# Shaping a nanobody against a Sesamum cysteine proteinase inhibitor

A loop tryptophan is the landmark of this site on a cysteine proteinase inhibitor from Sesamum. Around it lie strands, a helix and further loops, which the starting nanobody met with all three CDRs and part of its framework. The structures and outcomes that follow were computed, and however plausible, they have not been tested by experiment.

The target, possibly one domain of the protein: MCISKIGGAPYPVEVTPEINDLGRFAVDEYNKKENTLLEFKEVYSAEKQLVNGFNYFLTLEAANEGKNNLYEATVFVTWEDNAKQLTAFKIVKARPGDIYPVEIDLGRFVVEEHNK

The starting nanobody: QVQLQESGGGLVQPGGSLRLSCAASGSFLSGFTMGWYRQAPGKQRELVAAINPRDNFYYADSVKGRFTISRDNAKNTVYLQMNSLKPEDTAVYYCTANDDGDLDVYWGQGTQVTVSS

Backbone model:
Amino acid sequence: MCISKIGGAPYPVEVTPEINDLGRFAVDEYNKKENTLLEFKEVYSAEKQLVNGFNYFLTLEAANEGKNNLYEATVFVTWEDNAKQLTAFKIVKARPGDIYPVEIDLGRFVVEEHNK
Amino acid sequence: QVQLQESGGGLVQPGGSLRLSCAASGSFLSGFTMGWYRQAPGKQRELVAAINPRDNFYYADSVKGRFTISRDNAKNTVYLQMNSLKPEDTAVYYCTANDDGDLDVYWGQGTQVTVSS
Repeated sequence: MCISKIGGAPYPVEVTPEINDLGRFAVDEYNKKENTLLEFKEVYSAEKQLVNGFNYFLTLEAANEGKNNLYEATVFVTWEDNAKQLTAFKIVKARPGDIYPVEIDLGRFVVEEHNK
Repeated sequence: QVQLQESGGGLVQPGGSLRLSCAASGSFLSGFTMGWYRQAPGKQRELVAAINPRDNFYYADSVKGRFTISRDNAKNTVYLQMNSLKPEDTAVYYCTANDDGDLDVYWGQGTQVTVSS
């Protein structure tokens, strides 16, 4: 029996202009849903995950009232027509010396550990 | 520009096997997620199987245990081994590729698979 997993482990991909556009999409969708005015700056890192389509896990910078913060976003992209859906978006909270995603990765951590 | 060429389709009896091949030119497949879609008459296209650059797999529930996707990076070719074929597997099968670095999708022209007595 072939061992196949929906949601195989995410892996890092290069941040290209197209990946930055996914980050901009994520911020724009968050703003629409939450009635906020975050200003997208850039994507710092991205991971890609094969599902029926693709999940992209993005670490991005955006300004909130002139202050730059880090956010983590998940964007699902369909394979056939590149339809996009924001499925998670949260601010990264840091303790001194640590970086912890605030809400990104109960599912992502579980998916990575469970799907290996 | 990536070009994809499918081969190996044809007519087969129920319970038979076929192996589809997808040869690529214009770029190396090792950095791509490769997939097979199929479209039966009157139905929407569906993703059948996929393999990413880290050899993680996706299979549609309807083909699990019967179909196996694989790649040979040295030959720049992706395969779909189809076993225990059923009439419901009758469709045009399309090879497709997605580069990790962008959202562009490349499609082959398709190869017909017909499962019939």

Numbering runs sequentially along each chain, not by an antibody scheme. Changes were always in the binder, and each variant was compared with its parent, the best design up to that point.

## Variant 1

Arg54→Leu + Thr96→Tyr + Gly101→Leu brought a large predicted loss. Leu54 still touched target Tyr11, and Leu101 added contact with target Glu14. Tyr96, however, gave up the threonine's hydrogen bond to target Trp79, and binder Thr33 and Ala50 lost that ring too, suggesting crowding.

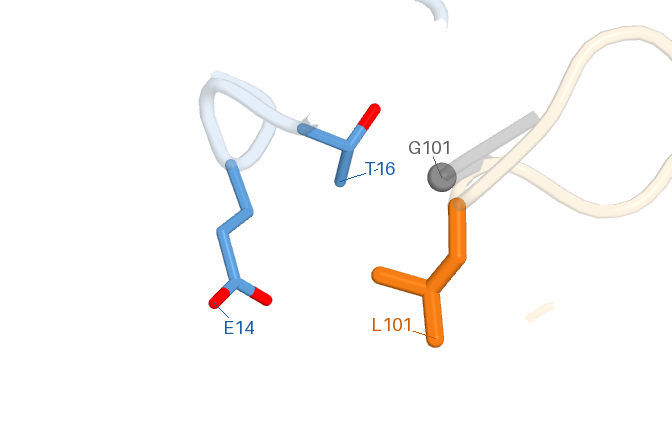
Gly101→Leu beside target Glu14 and Thr16, with the old side chain gray, the new one orange and target residues blue. Only one of the repeated predictions is pictured each time, with dashes for its possible hydrogen bonds; the text goes by what most predictions agree on, which may be fewer bonds.

## Variant 2

Tyr58→Leu + Leu103→Ala was inferior by the score. In CDR2, Leu58 lacked the tyrosine's hydrogen bond to target Asn52. In CDR3, Leu103 had rested against target Leu22 and Tyr56, a hydrophobic patch that alanine was probably too short to fill.

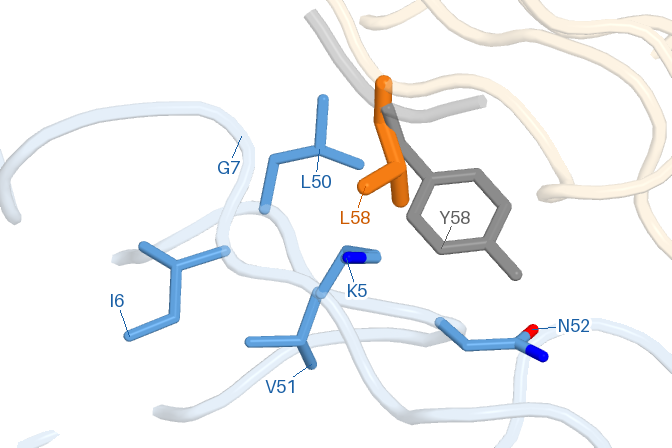
Tyr58→Leu near target Leu50, Val51 and Asn52.

## Variant 3

With Thr33→Met + Asp100→Leu, the predicted effect was strongly negative, and no reliable complex emerged. Thr33 had sat against target Leu50, Phe54 and Trp79, where methionine may not fit. Leucine could replace neither Asp100's salt bridge to target Lys48 nor its hydrogen bond to Tyr11.

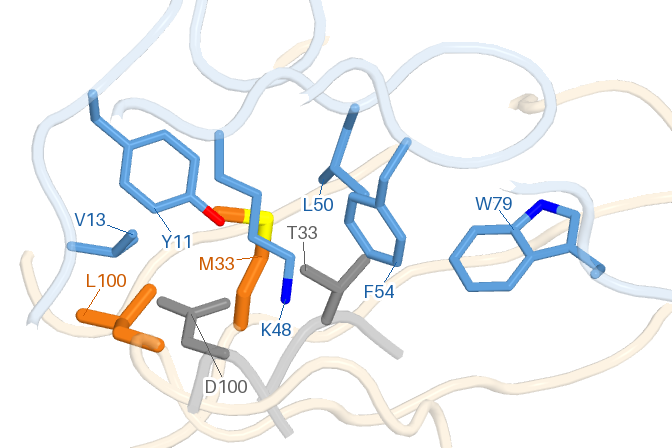
Thr33→Met and Asp100→Leu with target Tyr11, Lys48, Phe54 and Trp79.

## Variant 4

Thr33→Ser + Phe57→Thr + Asp102→Thr was superior by the score and became the parent. Ser33 retained only target Phe54, Thr57 let go of target Ser4, and Thr102 merely grazed target Glu18. These thinner contacts do not explain the gain, though removing an acid beside Glu18 may have eased repulsion.

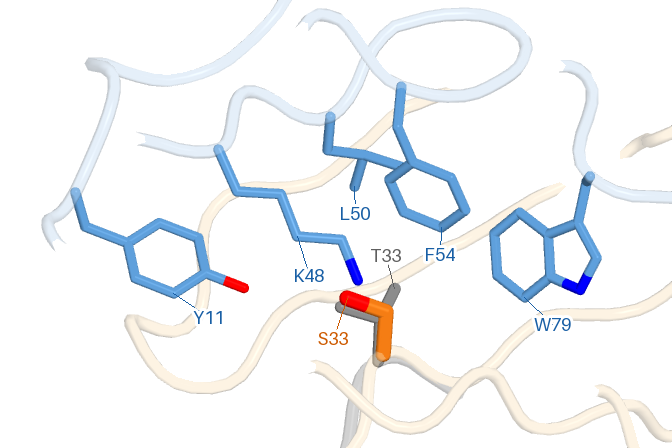
Thr33→Ser near target Leu50, Phe54 and Trp79.

## Variant 5

Thr96→Tyr + Asn98→Phe + Gly101→Tyr was expected to be a much weaker binder, and its placement was uncertain. In the parent, Thr96 and Asn98 lay against target Trp79, hydrogen bonding to it and to target Lys48 respectively. Aromatic rings probably overfilled this polar part of CDR3.

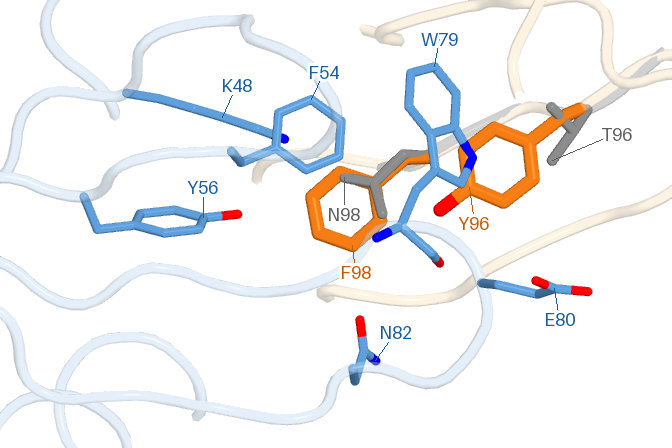
Asn98→Phe and Thr96→Tyr, laid onto the parent's pose, with target Lys48, Phe54 and Trp79.

## Variant 6

A large predicted loss followed Gly35→Asp + Asn52→His, which gave no dependable binding geometry. Gly35 had lain at the edge of target Trp79, likely a poor place to bury a charge. Histidine may also have been too bulky where binder Asn52 met target Tyr11 and Leu50.

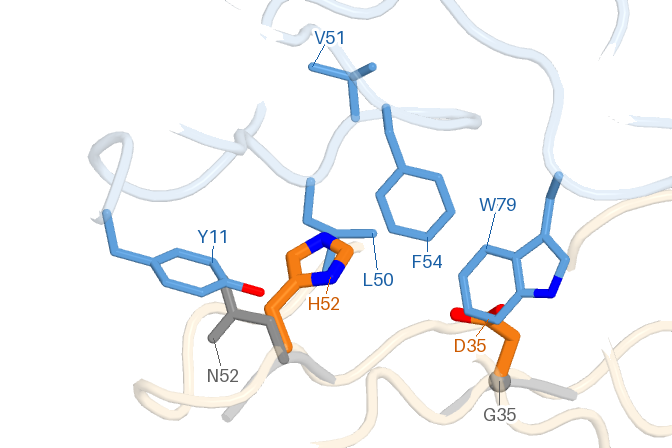
Asn52→His and Gly35→Asp, laid onto the parent's pose, with target Tyr11, Leu50 and Trp79.

## Variant 7

Gly35→Trp + Asn52→Met + Asn56→Phe was far inferior by the score, with no convincing docking. Each change enlarged a residue lying near the target, at Trp79, at Tyr11 and Leu50, and at Gly8 respectively, so steric strain is a reasonable guess.

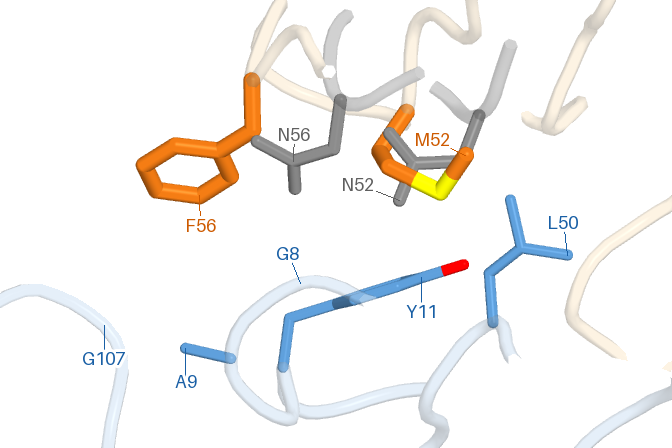
Asn52→Met and Asn56→Phe near target Gly8, Ala9, Tyr11 and Leu50.

## Variant 8

For Thr96→Met + Leu103→Phe, the predicted effect was sharply negative. Met96 made no lasting contact where threonine had bonded to target Trp79. Phe103 still covered target Leu22 and Tyr56 but lost the backbone hydrogen bond to Asn82, and binder Arg45 lost its salt bridge to target Glu80.

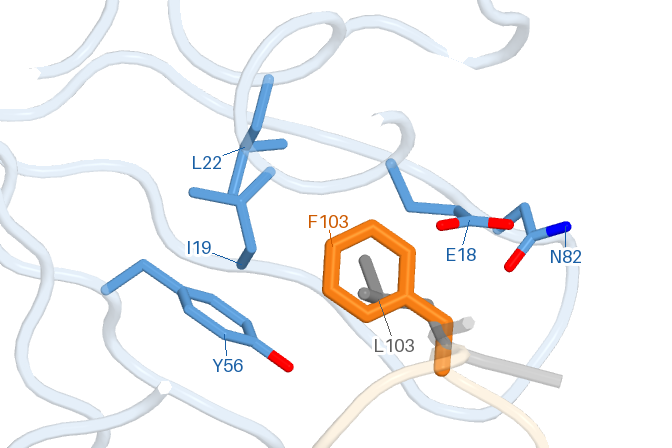
Leu103→Phe with target Glu18, Leu22, Tyr56 and Asn82.

## Variant 9

Asn98→Ile + Asp100→Gly produced a large predicted loss and could not be placed reliably. Both original side chains had engaged target Lys48, by a hydrogen bond and a salt bridge respectively. Their replacements probably left its charged amine without a partner.

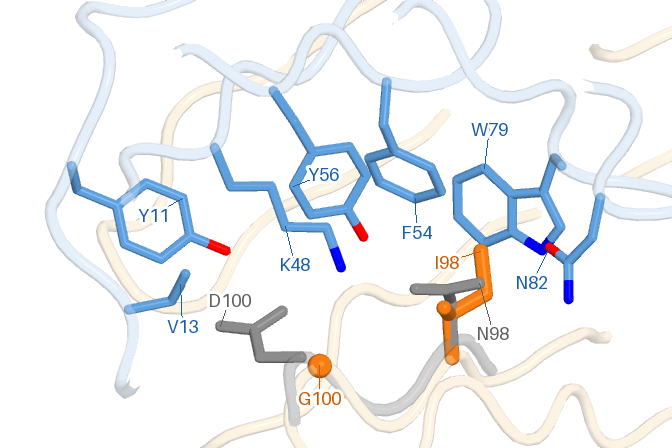
Asn98→Ile and Asp100→Gly, laid onto the parent's pose, with target Tyr11, Lys48 and Trp79.

## Variant 10

Asn52→Asp + Val105→Asn was expected to be a stronger binder, and both changes were carried forward. Asp52, nearly identical in shape to asparagine, stayed against target Tyr11 and Leu50, while binder Asn56 gained a hydrogen bond to the backbone of target Ala9. Where valine had only brushed target Trp79 and Asn82, Asn105 hydrogen bonded to both, including the Trp79 backbone. Either region could account for the gain.

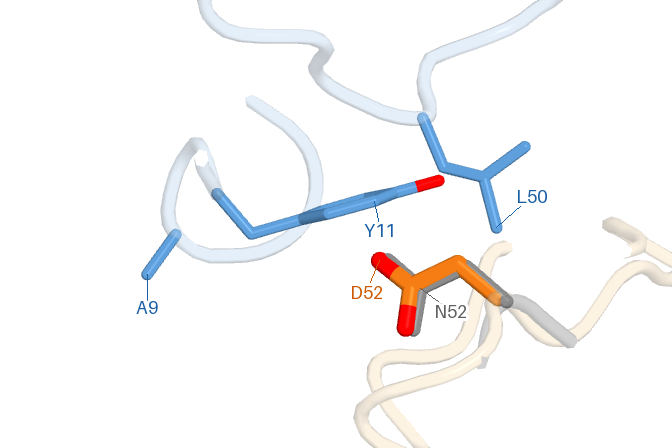
Asn52→Asp beside target Ala9, Tyr11 and Leu50.

## Variant 11

By the score, Gly35→Pro + Ala50→Met was far inferior. Pro35 pressed against target Trp79, but Met50 lost alanine's contact with that ring and kept only target Leu50. Binder Tyr58 slipped off target Val51, as though the added bulk had displaced CDR2.

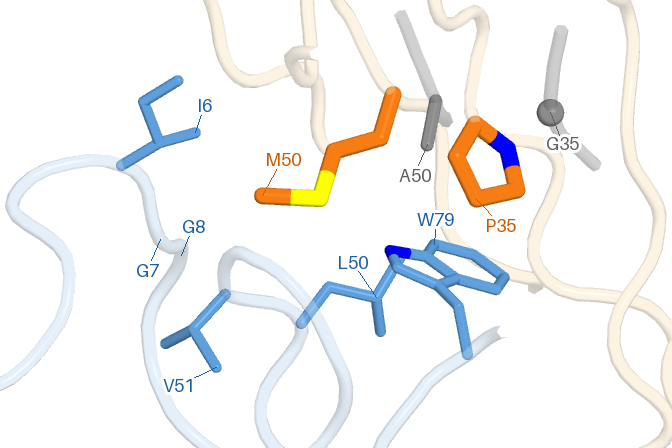
Ala50→Met and Gly35→Pro with target Leu50, Val51 and Trp79.

## Variant 12

The predicted effect of Tyr58→Asn + Ala97→Phe + Asp100→Tyr was heavily negative. Asn58 bonded to the backbone of target Val51 instead of to target Asn52, and Phe97 stayed peripheral. Tyr100 kept target Val13 but gave up the Lys48 salt bridge and Tyr11 hydrogen bond, plausibly the greater cost.

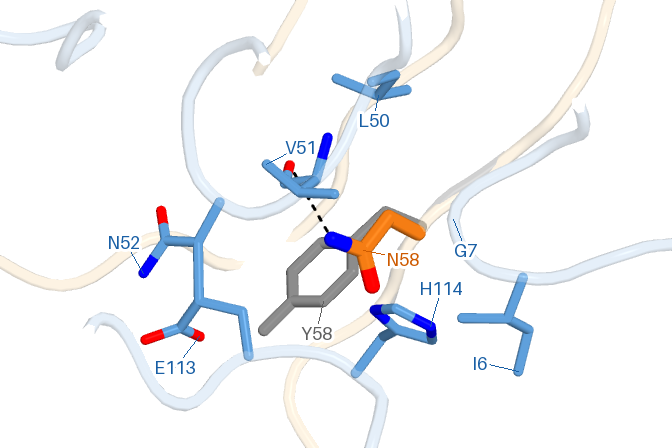
Tyr58→Asn, with the old binder laid onto the new pose, near target Ile6, Leu50, Val51 and Asn52.

## Variant 13

Ala97→Phe + Leu103→Asn gave a predicted loss. Phe97, like alanine, hardly reached target Trp79. Asn103 hydrogen bonded to target Tyr56 but abandoned leucine's packing against Ile19, Leu22 and Tyr56, apparently a poor trade on so hydrophobic a surface.

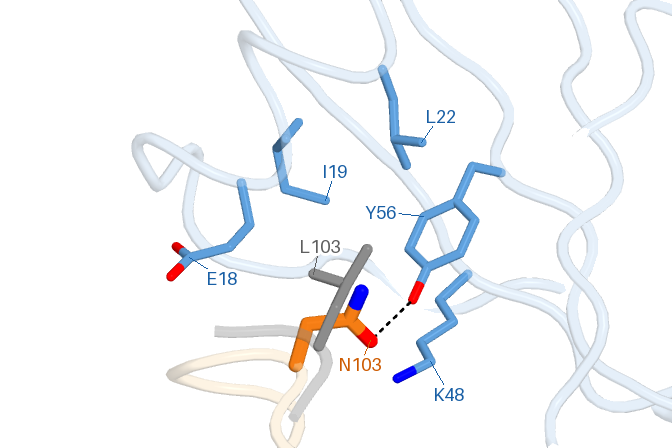
Leu103→Asn with target Ile19, Leu22 and Tyr56.

## Variant 14

Arg54→Asp + Tyr58→Leu was expected to bind more weakly. The short Asp54 drew away from target Tyr11, along which arginine had lain. Leu58 picked up target Lys5, Ile6 and Gly7, which seemingly did not make up for leaving target Leu50 and Asn52.

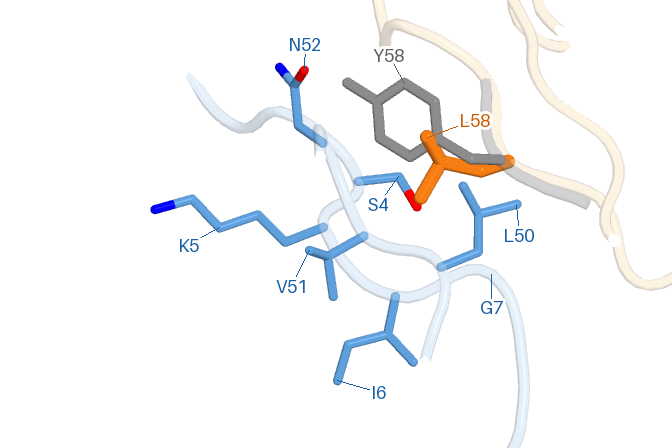
Tyr58→Leu near target Lys5, Ile6, Gly7, Leu50 and Asn52.

## Variant 15

Gly35→Ser + Thr96→Ile + Asn98→Thr scored as far inferior. Ser35 touched target Trp79, but Ile96 disengaged from it, and Thr98 kept target Phe54 while losing Trp79 and the bond to Lys48. Since even these modest changes fared badly, precise polar geometry probably mattered as well as size.

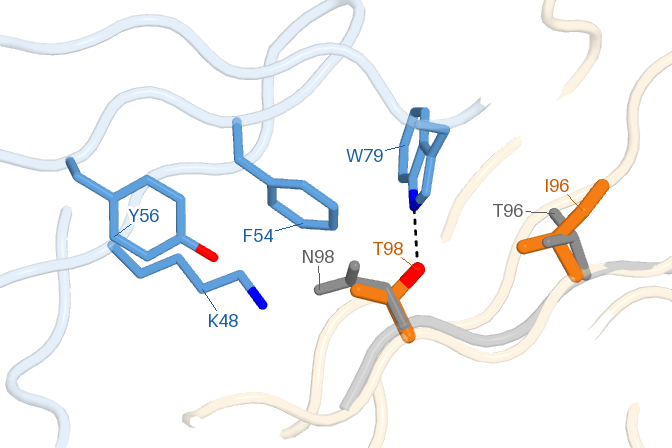
Asn98→Thr and Thr96→Ile with target Lys48, Phe54 and Trp79.

## Variant 16

Ser33→Asp + Ile51→Thr + Asn105→Asp led to a large predicted loss. Asp33 actually gained a salt bridge to target Lys48 and a hydrogen bond to Tyr11, while position 51 remained marginal. Asp105 lost the bonds to target Asn82 and the Trp79 backbone. Burying new acids beside aromatic rings may have cost more than the added contacts returned.

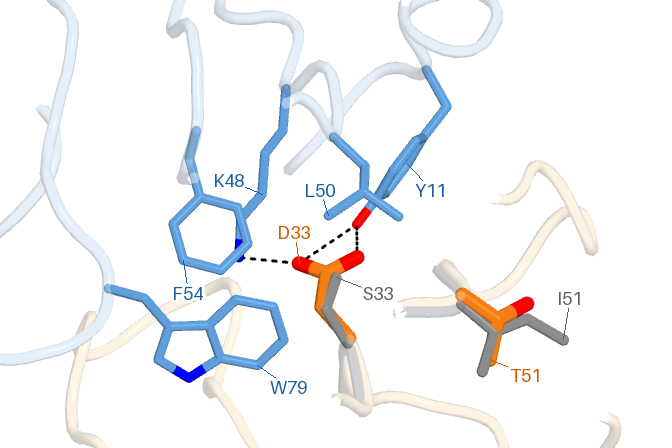
Ser33→Asp and Ile51→Thr with target Tyr11, Lys48, Leu50 and Phe54.

## Variant 17

Met34→Val + Asp52→Trp was expected to be a far weaker binder, with no trustworthy model of the complex. Met34 had scarcely contacted the target, though it may support the nanobody's core. Tryptophan likely exceeded the space Asp52 occupied against target Tyr11 and Leu50.

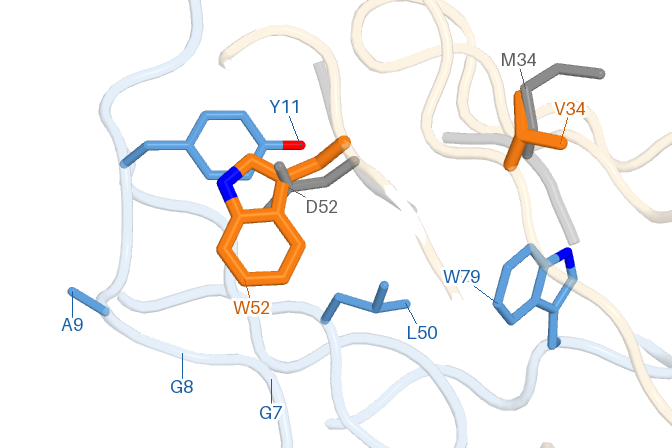
Asp52→Trp and Met34→Val with target Tyr11, Leu50 and Trp79.

## Variant 18

Gly101→Arg + Asn105→Ser yielded a predicted gain and became the parent. Arg101 preserved the backbone hydrogen bond to target Thr16, packed against that residue, and added a salt bridge to Glu14, a charge pairing unavailable to the earlier leucine and tyrosine. Ser105 kept only the bond to the target Trp79 backbone. The salt bridge is the likelier cause, though neither change was tested alone.

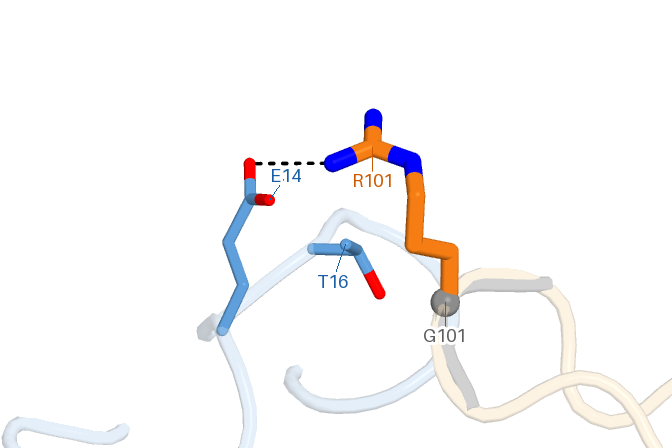
Gly101→Arg with target Glu14 and Thr16.

## Variant 19

With Thr102→Ile + Leu103→Ile, the predicted effect was negative. Both isoleucines touched target Glu18, but Ile103 lost target Ile19 and Tyr56, despite keeping Leu22 and making a backbone bond to Asn82. Branching nearer the backbone seemed to suit this patch less well.

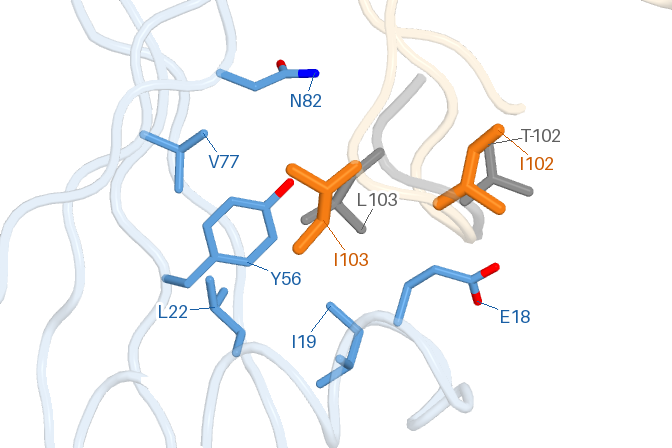
Leu103→Ile and Thr102→Ile with target Glu18, Ile19, Leu22 and Tyr56.

## What this target wants

Variant 18 was the best design, far superior to the start by the score and with a confidently predicted interface. It carried Thr33→Ser + Asn52→Asp + Phe57→Thr + Gly101→Arg + Asp102→Thr + Val105→Ser.

Its sequence: QVQLQESGGGLVQPGGSLRLSCAASGSFLSGFSMGWYRQAPGKQRELVAAIDPRDNTYYADSVKGRFTISRDNAKNTVYLQMNSLKPEDTAVYYCTANDDRTLDSYWGQGTQVTVSS

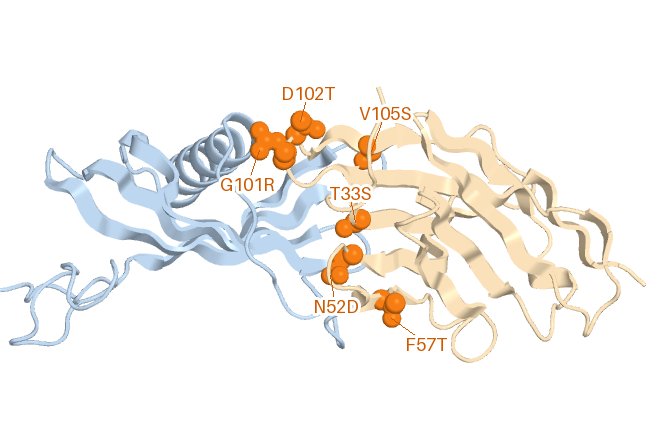
The final complex, with the target pale blue, the binder pale orange and side chains that differ from the start as orange spheres.

Because changes came in groups, the preferences at single positions are inferences. The predictions favored a close fit around target Trp79, with binder Gly35 and Ala50 leaving room, framework Tyr37 and Leu47 packing against it, and Thr96 and a small, neutral polar residue at 105 supplying hydrogen bonds. In CDR3, they favored Asn98 and Asp100 for target Lys48, arginine at 101 for target Glu14, and leucine at 103 for the target's Ile19, Leu22 and Tyr56 patch. Elsewhere they favored serine at 33 against target Phe54, a compact Asp52 with Arg54 along target Tyr11, and Tyr58 across target Leu50, Val51 and Asn52.

The predictions argued against bulk at binder positions 33, 35, 50, 52 and 96, against new acids beside target Trp79, and against trading the polar partners of target Lys48 for hydrophobic side chains.